Target sequence, ORF 95: MTTLGEMIRKHREDLLQASDTFEDVLYAEAKESSKTPYGAIMTLKKAKGDLPDSYAGTKEDIISYALASKEIDNVINRIRSEALKRVWEDEDAAQ

Starting binder, a 70-residue minibinder: SAMTKEEARALALEKVREVKAKARAKGKSVSPSNAILAMRPVLILPGLGASAEEIRRLMREAKKILKEKP

Predicted starting complex, target first:
Amino acid sequence: MTTLGEMIRKHREDLLQASDTFEDVLYAEAKESSKTPYGAIMTLKKAKGDLPDSYAGTKEDIISYALASKEIDNVINRIRSEALKRVWEDEDAAQ
Amino acid sequence: SAMTKEEARALALEKVREVKAKARAKGKSVSPSNAILAMRPVLILPGLGASAEEIRRLMREAKKILKEKP
Repeated sequence: MTTLGEMIRKHREDLLQASDTFEDVLYAEAKESSKTPYGAIMTLKKAKGDLPDSYAGTKEDIISYALASKEIDNVINRIRSEALKRVWEDEDAAQ
Repeated sequence: SAMTKEEARALALEKVREVKAKARAKGKSVSPSNAILAMRPVLILPGLGASAEEIRRLMREAKKILKEKP
């Protein structure tokens, strides 16, 4: 038997999984766009800047673009974190 | 009722064509980033379950649409 609470949790889990999948695709596309973490981040920043604040799409579209802005930020942070970690690790390995 | 993956792919690509048409009406082109953003409302529908690989394949189709002659 599926309770209302279980249905709500399942729905939330599905949305989070879909968003995670979308972030993975964005990450892959950004890394393909450039040989450097800086270039990949600039590609994502441009895409974020192209999101219309006053876009006249459906309400669903507007909400989706607001969530996309957050997902783009998450991917940028992921790339930055990986790049910084490599620099520290490379310095350690040089010892 | 739930949308099939085939119906979702068709709808997502229709969104790319719509964005392309709107941009061309303004004398502008559409970047791959704009195409993936146009498809996002379809791609993240709950219960669809599209994999990252399926979405990447769809992006290749979207890029072909962007390169088509009018």

The site is mostly helical, with a hydrophobic patch around target Phe22, Val25 and Leu26 and two acidic residues, target Glu29 and Glu71. The starting binder meets it with helix 2, helix 3 and the loop between them. All structures and binding effects here are computed, and none is measured.

## Variant 1: K15V

Binder Lys15, in helix 1, has no lasting contact with the target. Following K15V, predicted affinity stays about level with the starting design. Val15 makes no steady contact either, which probably explains the result, although binder Ile36 and Leu37 pick up some packing. The mutation is not kept.

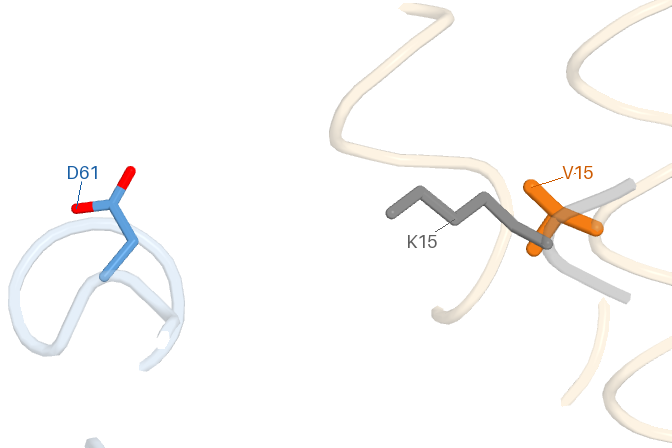
K15V near target Asp61, with the old side chain in gray, the new one in orange and the target in blue. These views use one predicted model apiece and draw its polar contacts as dashes; the discussion ignores those that don't recur across predictions.

## Variant 2: R40W/E61A

Binder Arg40, in helix 2, lies against target Phe22, Leu67 and Ala68, hydrogen-bonds to Ser64 and forms a salt bridge with Glu71. Binder Glu61 has no steady partner on the target. The R40W/E61A variant looks like a worse binder than the start in the prediction, and no reliable pose emerges. Losing the salt bridge is a plausible cause, but the two mutations are not separated.

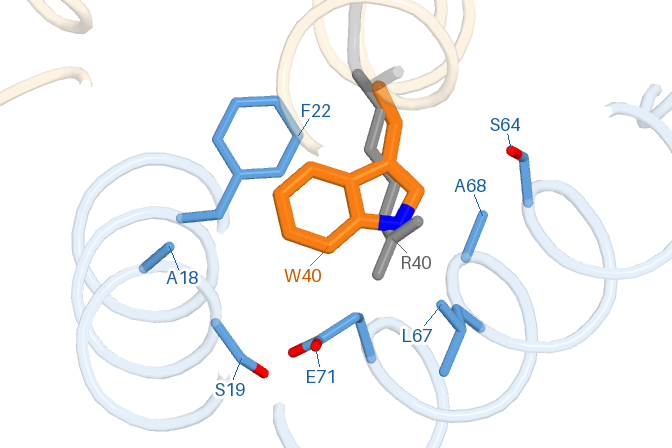
R40W among target Phe22, Ser64, Leu67, Ala68 and Glu71.

## Variant 3: R40L/P46H

Leucine replaces binder Arg40, the partner of target Glu71, and histidine replaces loop residue Pro46, which rests on target His11 and Leu15. Modelled with the target, this variant is seemingly no different as a binder from the start. Leu40 touches target Phe22 and Ala68, and His46 meets target Leu15, Ala18 and Ser19. The binder sits in a different pose, which may offset the missing salt bridge. Neither mutation is kept.

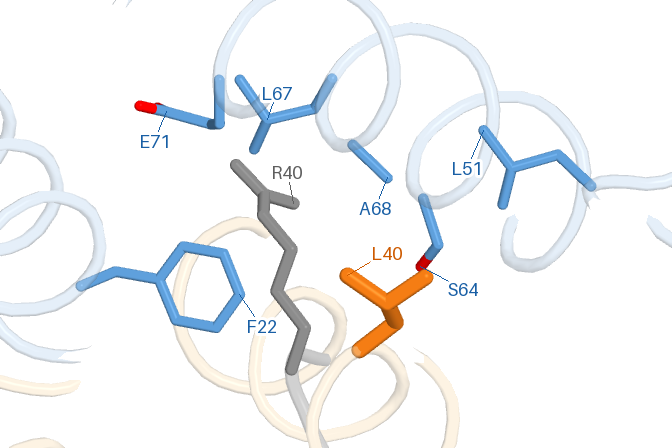
R40L with target Phe22, Leu51, Leu67, Ala68 and Glu71.

## Variant 4: A23R/R40W

Binder Ala23, in helix 1, makes no steady target contact, while Arg40 spans target Phe22, Ser64 and Glu71. Following A23R/R40W, predicted affinity decreases relative to the start, and the binder cannot be placed with confidence. Both variants carrying R40W fare alike, which points to the bulky, uncharged tryptophan as the likely problem.

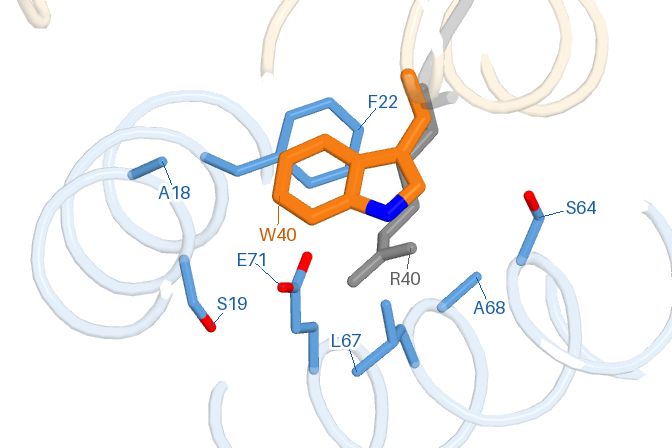
R40W, from the A23R/R40W variant, beside target Phe22, Ser64, Leu67 and Glu71.

## Variant 5: I36L/P41L

In helix 2, binder Ile36 sits on target Phe22 and Leu26, and Pro41 grazes target Ser64. The I36L/P41L variant looks like a worse binder than the start when modelled. Its pose is uncertain, so no contacts explain the loss, and this pairing alone cannot assign it to either mutation.

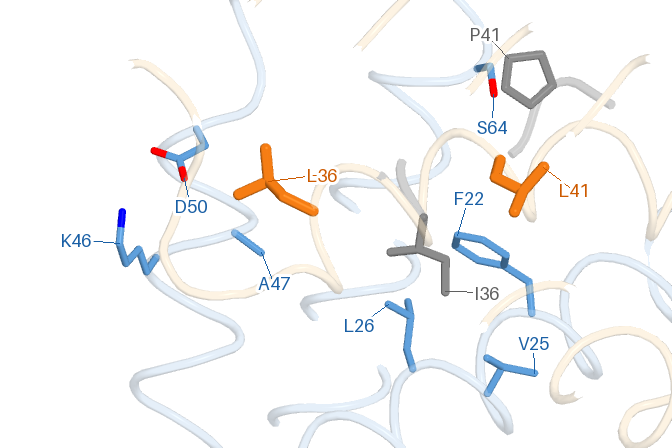
I36L/P41L laid onto the earlier design's pose, with target Phe22, Val25, Leu26 and Ser64.

## Variant 6: I55M

Binder Ile55, in helix 3, touches target Val25. Modelled in the complex, the I55M variant is seemingly a stronger binder than the start. Met55 keeps that contact and reaches target Thr21 and Phe22. Binder Pro32 also gains target Glu29, and binder Leu37 gains target Phe22 and Ile72. A side chain without isoleucine's branch next to the backbone may settle more easily onto this patch. I55M is carried forward in the best design so far.

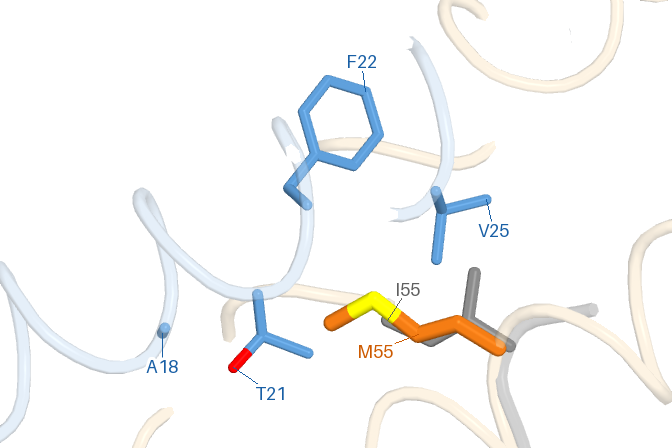
I55M facing target Ala18, Thr21, Phe22 and Val25.

## Variant 7: N34H/S51F

Binder Asn34, in helix 2, rests against target Ala47, and loop residue Ser51 just brushes target Thr21. Following N34H/S51F, predicted affinity decreases sharply against the best design so far. No dependable pose remains. Both mutations put rings in place of small polar groups, so crowding is possible, though no contacts confirm it.

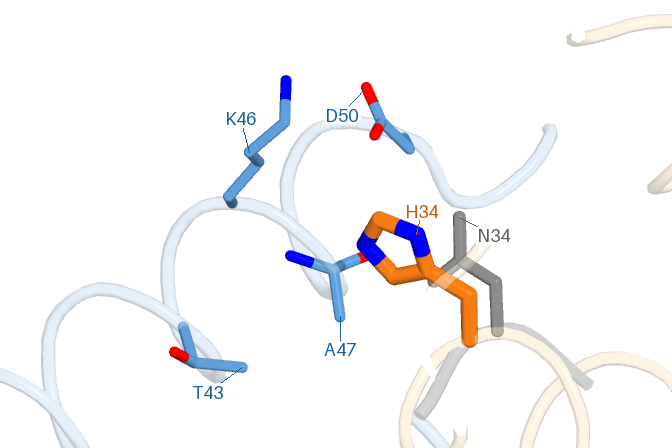
N34H beside target Thr43, Lys46, Ala47 and Asp50.

## Variant 8: I44L

Binder Ile44, late in helix 2, contacts target Ala18. In the prediction, the I44L variant looks like neither a better nor a worse binder than the best design so far. Leu44 adds target Phe22, while binder Pro46 loses target Leu15 amid other small shifts. The two similar side chains appear interchangeable here, and Ile44 stays.

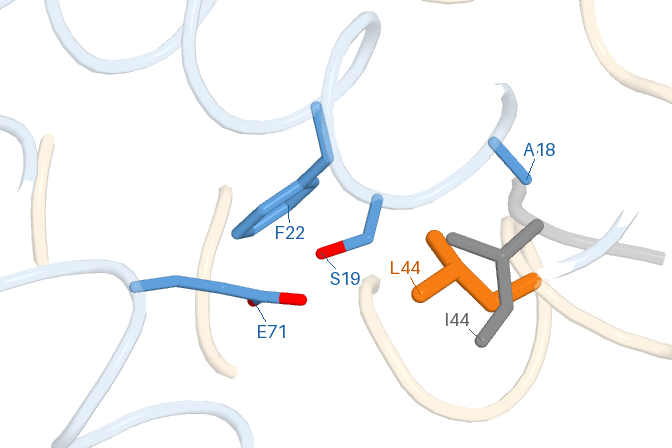
I44L with target Ala18, Ser19, Phe22 and Glu71.

## Variant 9: R40K

Binder Arg40 now lies along target Phe22, Leu67 and Glu71, pairing its charge with the last. The modelled R40K variant is seemingly a weaker binder than the best design so far. Lys40 keeps the salt bridge and touches target Phe22, Ser64, Leu67 and Ala68, but binder Met55 loses target Phe22 as other contacts shift. Positive charge alone seems insufficient, perhaps because arginine's flat guanidinium group offers more hydrogen-bonding options than lysine's amine.

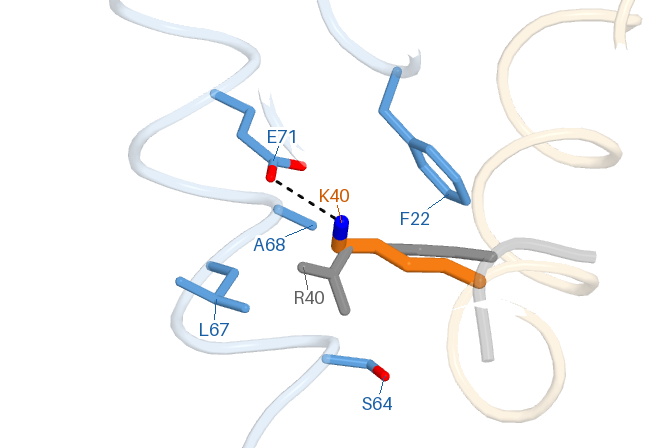
R40K among target Phe22, Ser64, Leu67, Ala68 and Glu71.

## Variant 10: I36R/I44M

Binder Ile36 covers target Phe22, Leu26 and Glu29, and Ile44 meets target Ala18. Following I36R/I44M, computed affinity falls far below that of the best design so far, with no trustworthy pose. Pushing a charged arginine into the hydrophobic patch is the likelier cause, although a share from Met44 cannot be excluded.

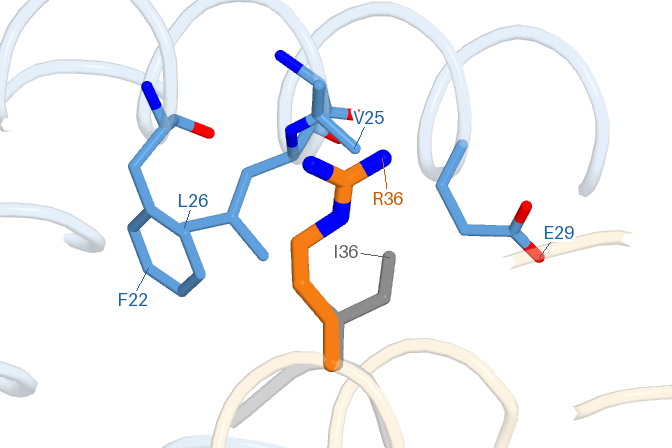
I36R laid onto the earlier design's pose, with target Phe22, Val25, Leu26 and Glu29.

## Variant 11: I36L/M55L

Leucine replaces both binder Ile36, on target Phe22, Leu26 and Glu29, and binder Met55, on target Thr21, Phe22 and Val25. In the prediction, this variant looks like a better binder than the best design so far.

Leu36 contacts target Phe22, Val25 and Leu26, Leu55 holds target Thr21 and Val25, and binder Met59 takes over from Pro32 against target Glu29. Leucine favors helices and may fit this patch well, but neither mutation can be credited alone. Since Leu36 is tolerated here, P41L becomes the stronger suspect in variant 5. Both leucines are carried forward.

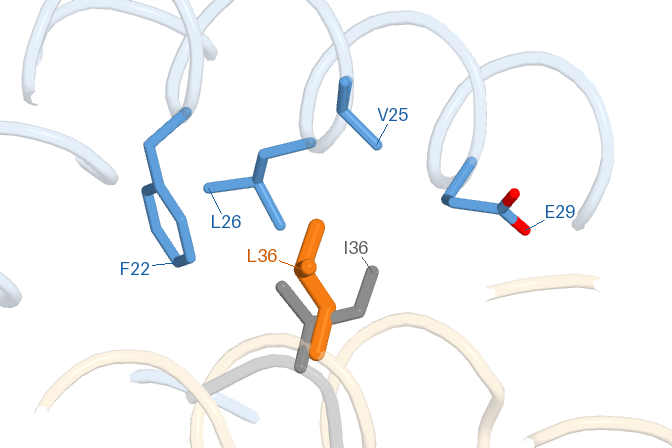
I36L against target Phe22, Val25, Leu26 and Glu29.

## Variant 12: R9L/L13M

Binder Arg9 and Leu13 lie in helix 1, away from the target. The modelled R9L/L13M variant is seemingly no different as a binder from the best design so far. Neither new side chain reaches the interface, which probably accounts for the result, and neither is kept.

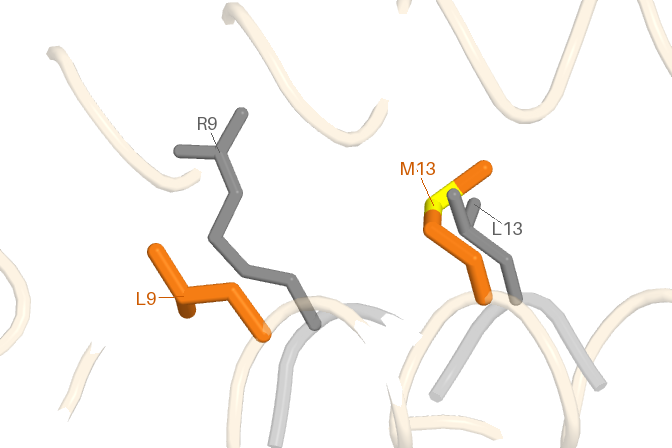
R9L/L13M, with no target residue near enough to be drawn.

## Variant 13: R40P

Binder Arg40 contacts target Phe22, Leu67 and Ala68, with a hydrogen bond to Ser64 and the salt bridge to Glu71. Following R40P, predicted affinity drops steeply from the best design so far, and the complex has no reliable pose. Proline cannot supply those polar interactions and, lacking a backbone NH, probably distorts helix 2 next to binder Pro41.

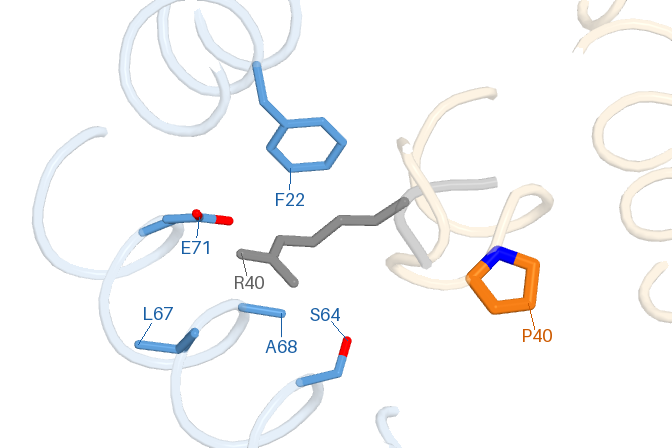
R40P laid onto the earlier design's pose, with target Phe22, Ser64, Leu67, Ala68 and Glu71.

## Variant 14: S33I

Binder Ser33, early in helix 2, only skims target Leu26, Glu29, Ala30 and Thr43. When modelled, the S33I variant looks like a better binder than the best design so far. Ile33 settles against target Leu26, Glu29 and Ala30, probably filling space that serine leaves open.

Binder Leu37 gains target Leu51, Pro41 gains target Ser64, and the backbone of binder Ala50 hydrogen-bonds to target Thr21. These gains apparently outweigh a few losses, including the hydrogen bond from Arg40 to target Ser64. S33I is carried forward.

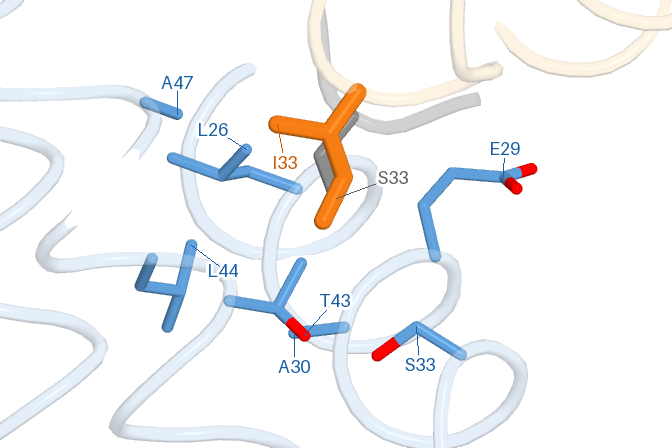
S33I with target Leu26, Glu29, Ala30, Thr43 and Ala47.

## Variant 15: I33L/L37F

Binder Ile33 touches target Leu26, Glu29 and Ala30, while Leu37 sits among target Phe22, Ala47, Leu51 and Ile72. Following I33L/L37F, predicted affinity is maintained relative to the best design so far. Leu33 shifts toward target Thr43, Leu44 and Ala47, and Phe37 reaches target Leu26 and Ala68, but binder Ala50 loses its hydrogen bond. One hydrophobic arrangement seems to be traded for an equivalent one, and neither mutation is kept.

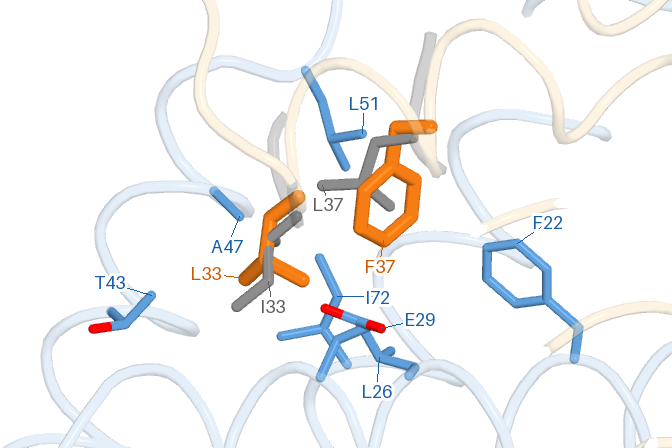
I33L/L37F with target Phe22, Leu26, Ala47, Leu51 and Ile72.

## Variant 16: L36I/P41F

Binder Leu36 lies on target Phe22, Val25 and Leu26, and Pro41 on target Ser64 and Tyr65. The L36I/P41F variant looks like a far worse binder than the best design so far in the prediction. Ile36 exchanges target Leu26 for Glu29, Phe41 retains only target Ser64, and binder Ala50 loses its hydrogen bond. The large ring may fit poorly where compact proline sits, but its effect is not isolated.

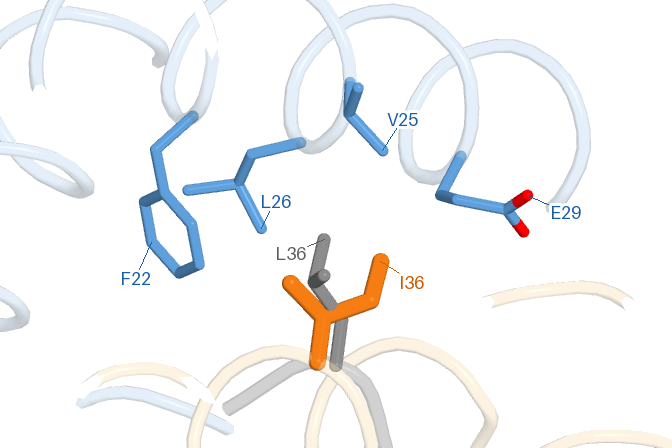
L36I beside target Phe22, Val25, Leu26 and Glu29.

## Variant 17: M59L

Binder Met59, in helix 3, leans on target Glu29. Modelled with the target, the M59L variant seemingly binds no differently from the best design so far. Leu59 makes the same contact, with gains and losses elsewhere, so either side chain appears adequate. Met59 stays.

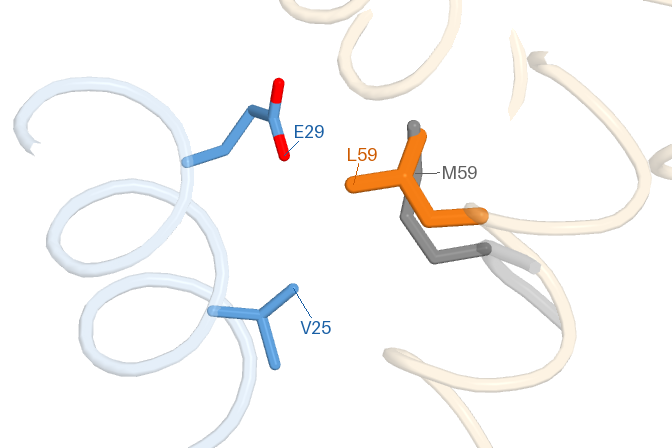
M59L next to target Val25 and Glu29.

## Variant 18: P32R/I33Y

Binder Pro32 lightly touches target Glu29, and Ile33 rests on target Leu26, Glu29 and Ala30. Following P32R/I33Y, predicted affinity decreases greatly against the best design so far. Arg32 nevertheless forms salt bridges with target Glu29 and Glu32, and Tyr33 extends to target Thr43, Leu44 and Ala47.

Further along, binder Pro41, Leu43 and Ala50 lose their respective contacts with target Ser64, Phe22 and Thr21. Added bulk at the start of helix 2 may unseat the rest, though the contacts do not clearly explain so large a loss.

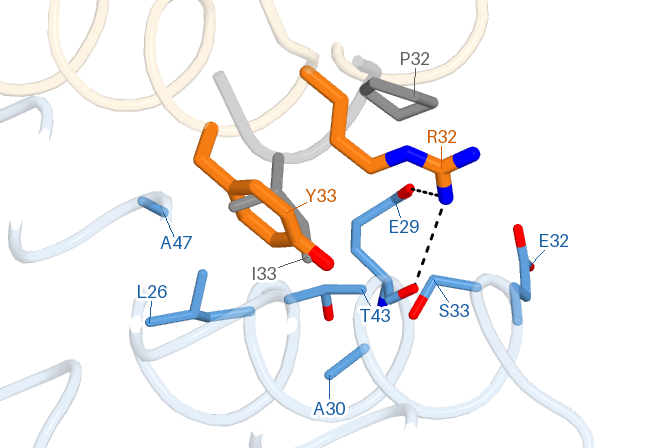
P32R/I33Y with target Leu26, Glu29, Glu32, Thr43 and Ala47.

## Variant 19: R40Y/L55I

Binder Arg40 contacts target Phe22 and Leu67 and pairs with Glu71, while Leu55 covers target Thr21, Phe22 and Val25. The modelled R40Y/L55I variant looks like a much worse binder than the best design so far. Tyr40 packs broadly but offers target Glu71 a hydrogen bond in place of the salt bridge. Binder Ile55 and Leu43 both lack contact with target Phe22. Earlier variants at these positions suggest that both mutations could contribute.

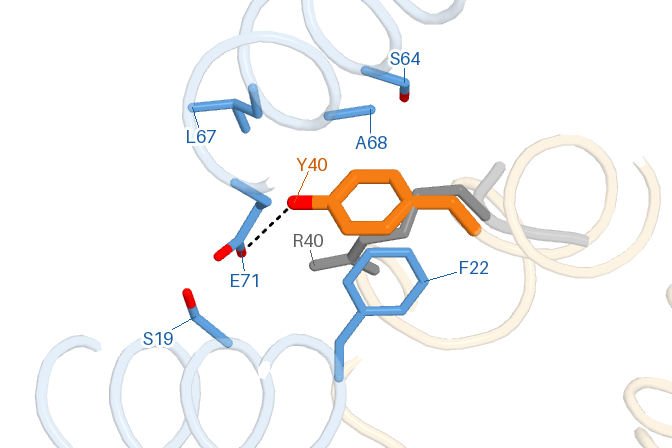
R40Y among target Phe22, Ser64, Leu67, Ala68 and Glu71.

## The best design overall

Variant 14 is the best overall. It differs from the start by S33I/I36L/I55L and is predicted to bind far better, with a confidently modelled interface.

Final sequence: SAMTKEEARALALEKVREVKAKARAKGKSVSPINALLAMRPVLILPGLGASAEELRRLMREAKKILKEKP

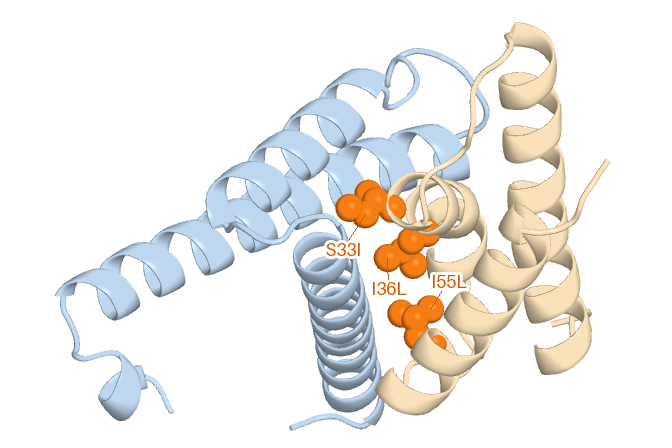
The whole final complex, with the target in pale blue, the binder in pale orange and the side chains that differ from the start as orange spheres.

## What this target wants from a binder

The predictions favor medium-sized aliphatic side chains over the patch around target Phe22, Val25 and Leu26. Binder Ile33, Leu36, Leu37 and Leu43 supply them from helix 2, and Leu55 from helix 3, where methionine also does better than isoleucine. There is some latitude: I44L, M59L and the I33L/L37F pair change little, as do K15V and R9L/L13M in helix 1.

Around that patch, the predictions favor arginine at binder position 40, which both lies against target Phe22 and pairs with Glu71. In the final model, binder Lys63 forms salt bridges with target Glu29 and Glu32, Pro41 fits against target Ser64 and Tyr65, and the Ala50 backbone hydrogen-bonds to target Thr21.

They disfavor lysine and especially proline at binder position 40. With less certainty, because these mutations come in pairs, they also disfavor aromatic residues at 40, arginine at 36, larger residues at 41, and the added bulk of P32R/I33Y or N34H/S51F. Extra contacts alone do not ensure better predicted binding, particularly when they come at the expense of packing around target Phe22.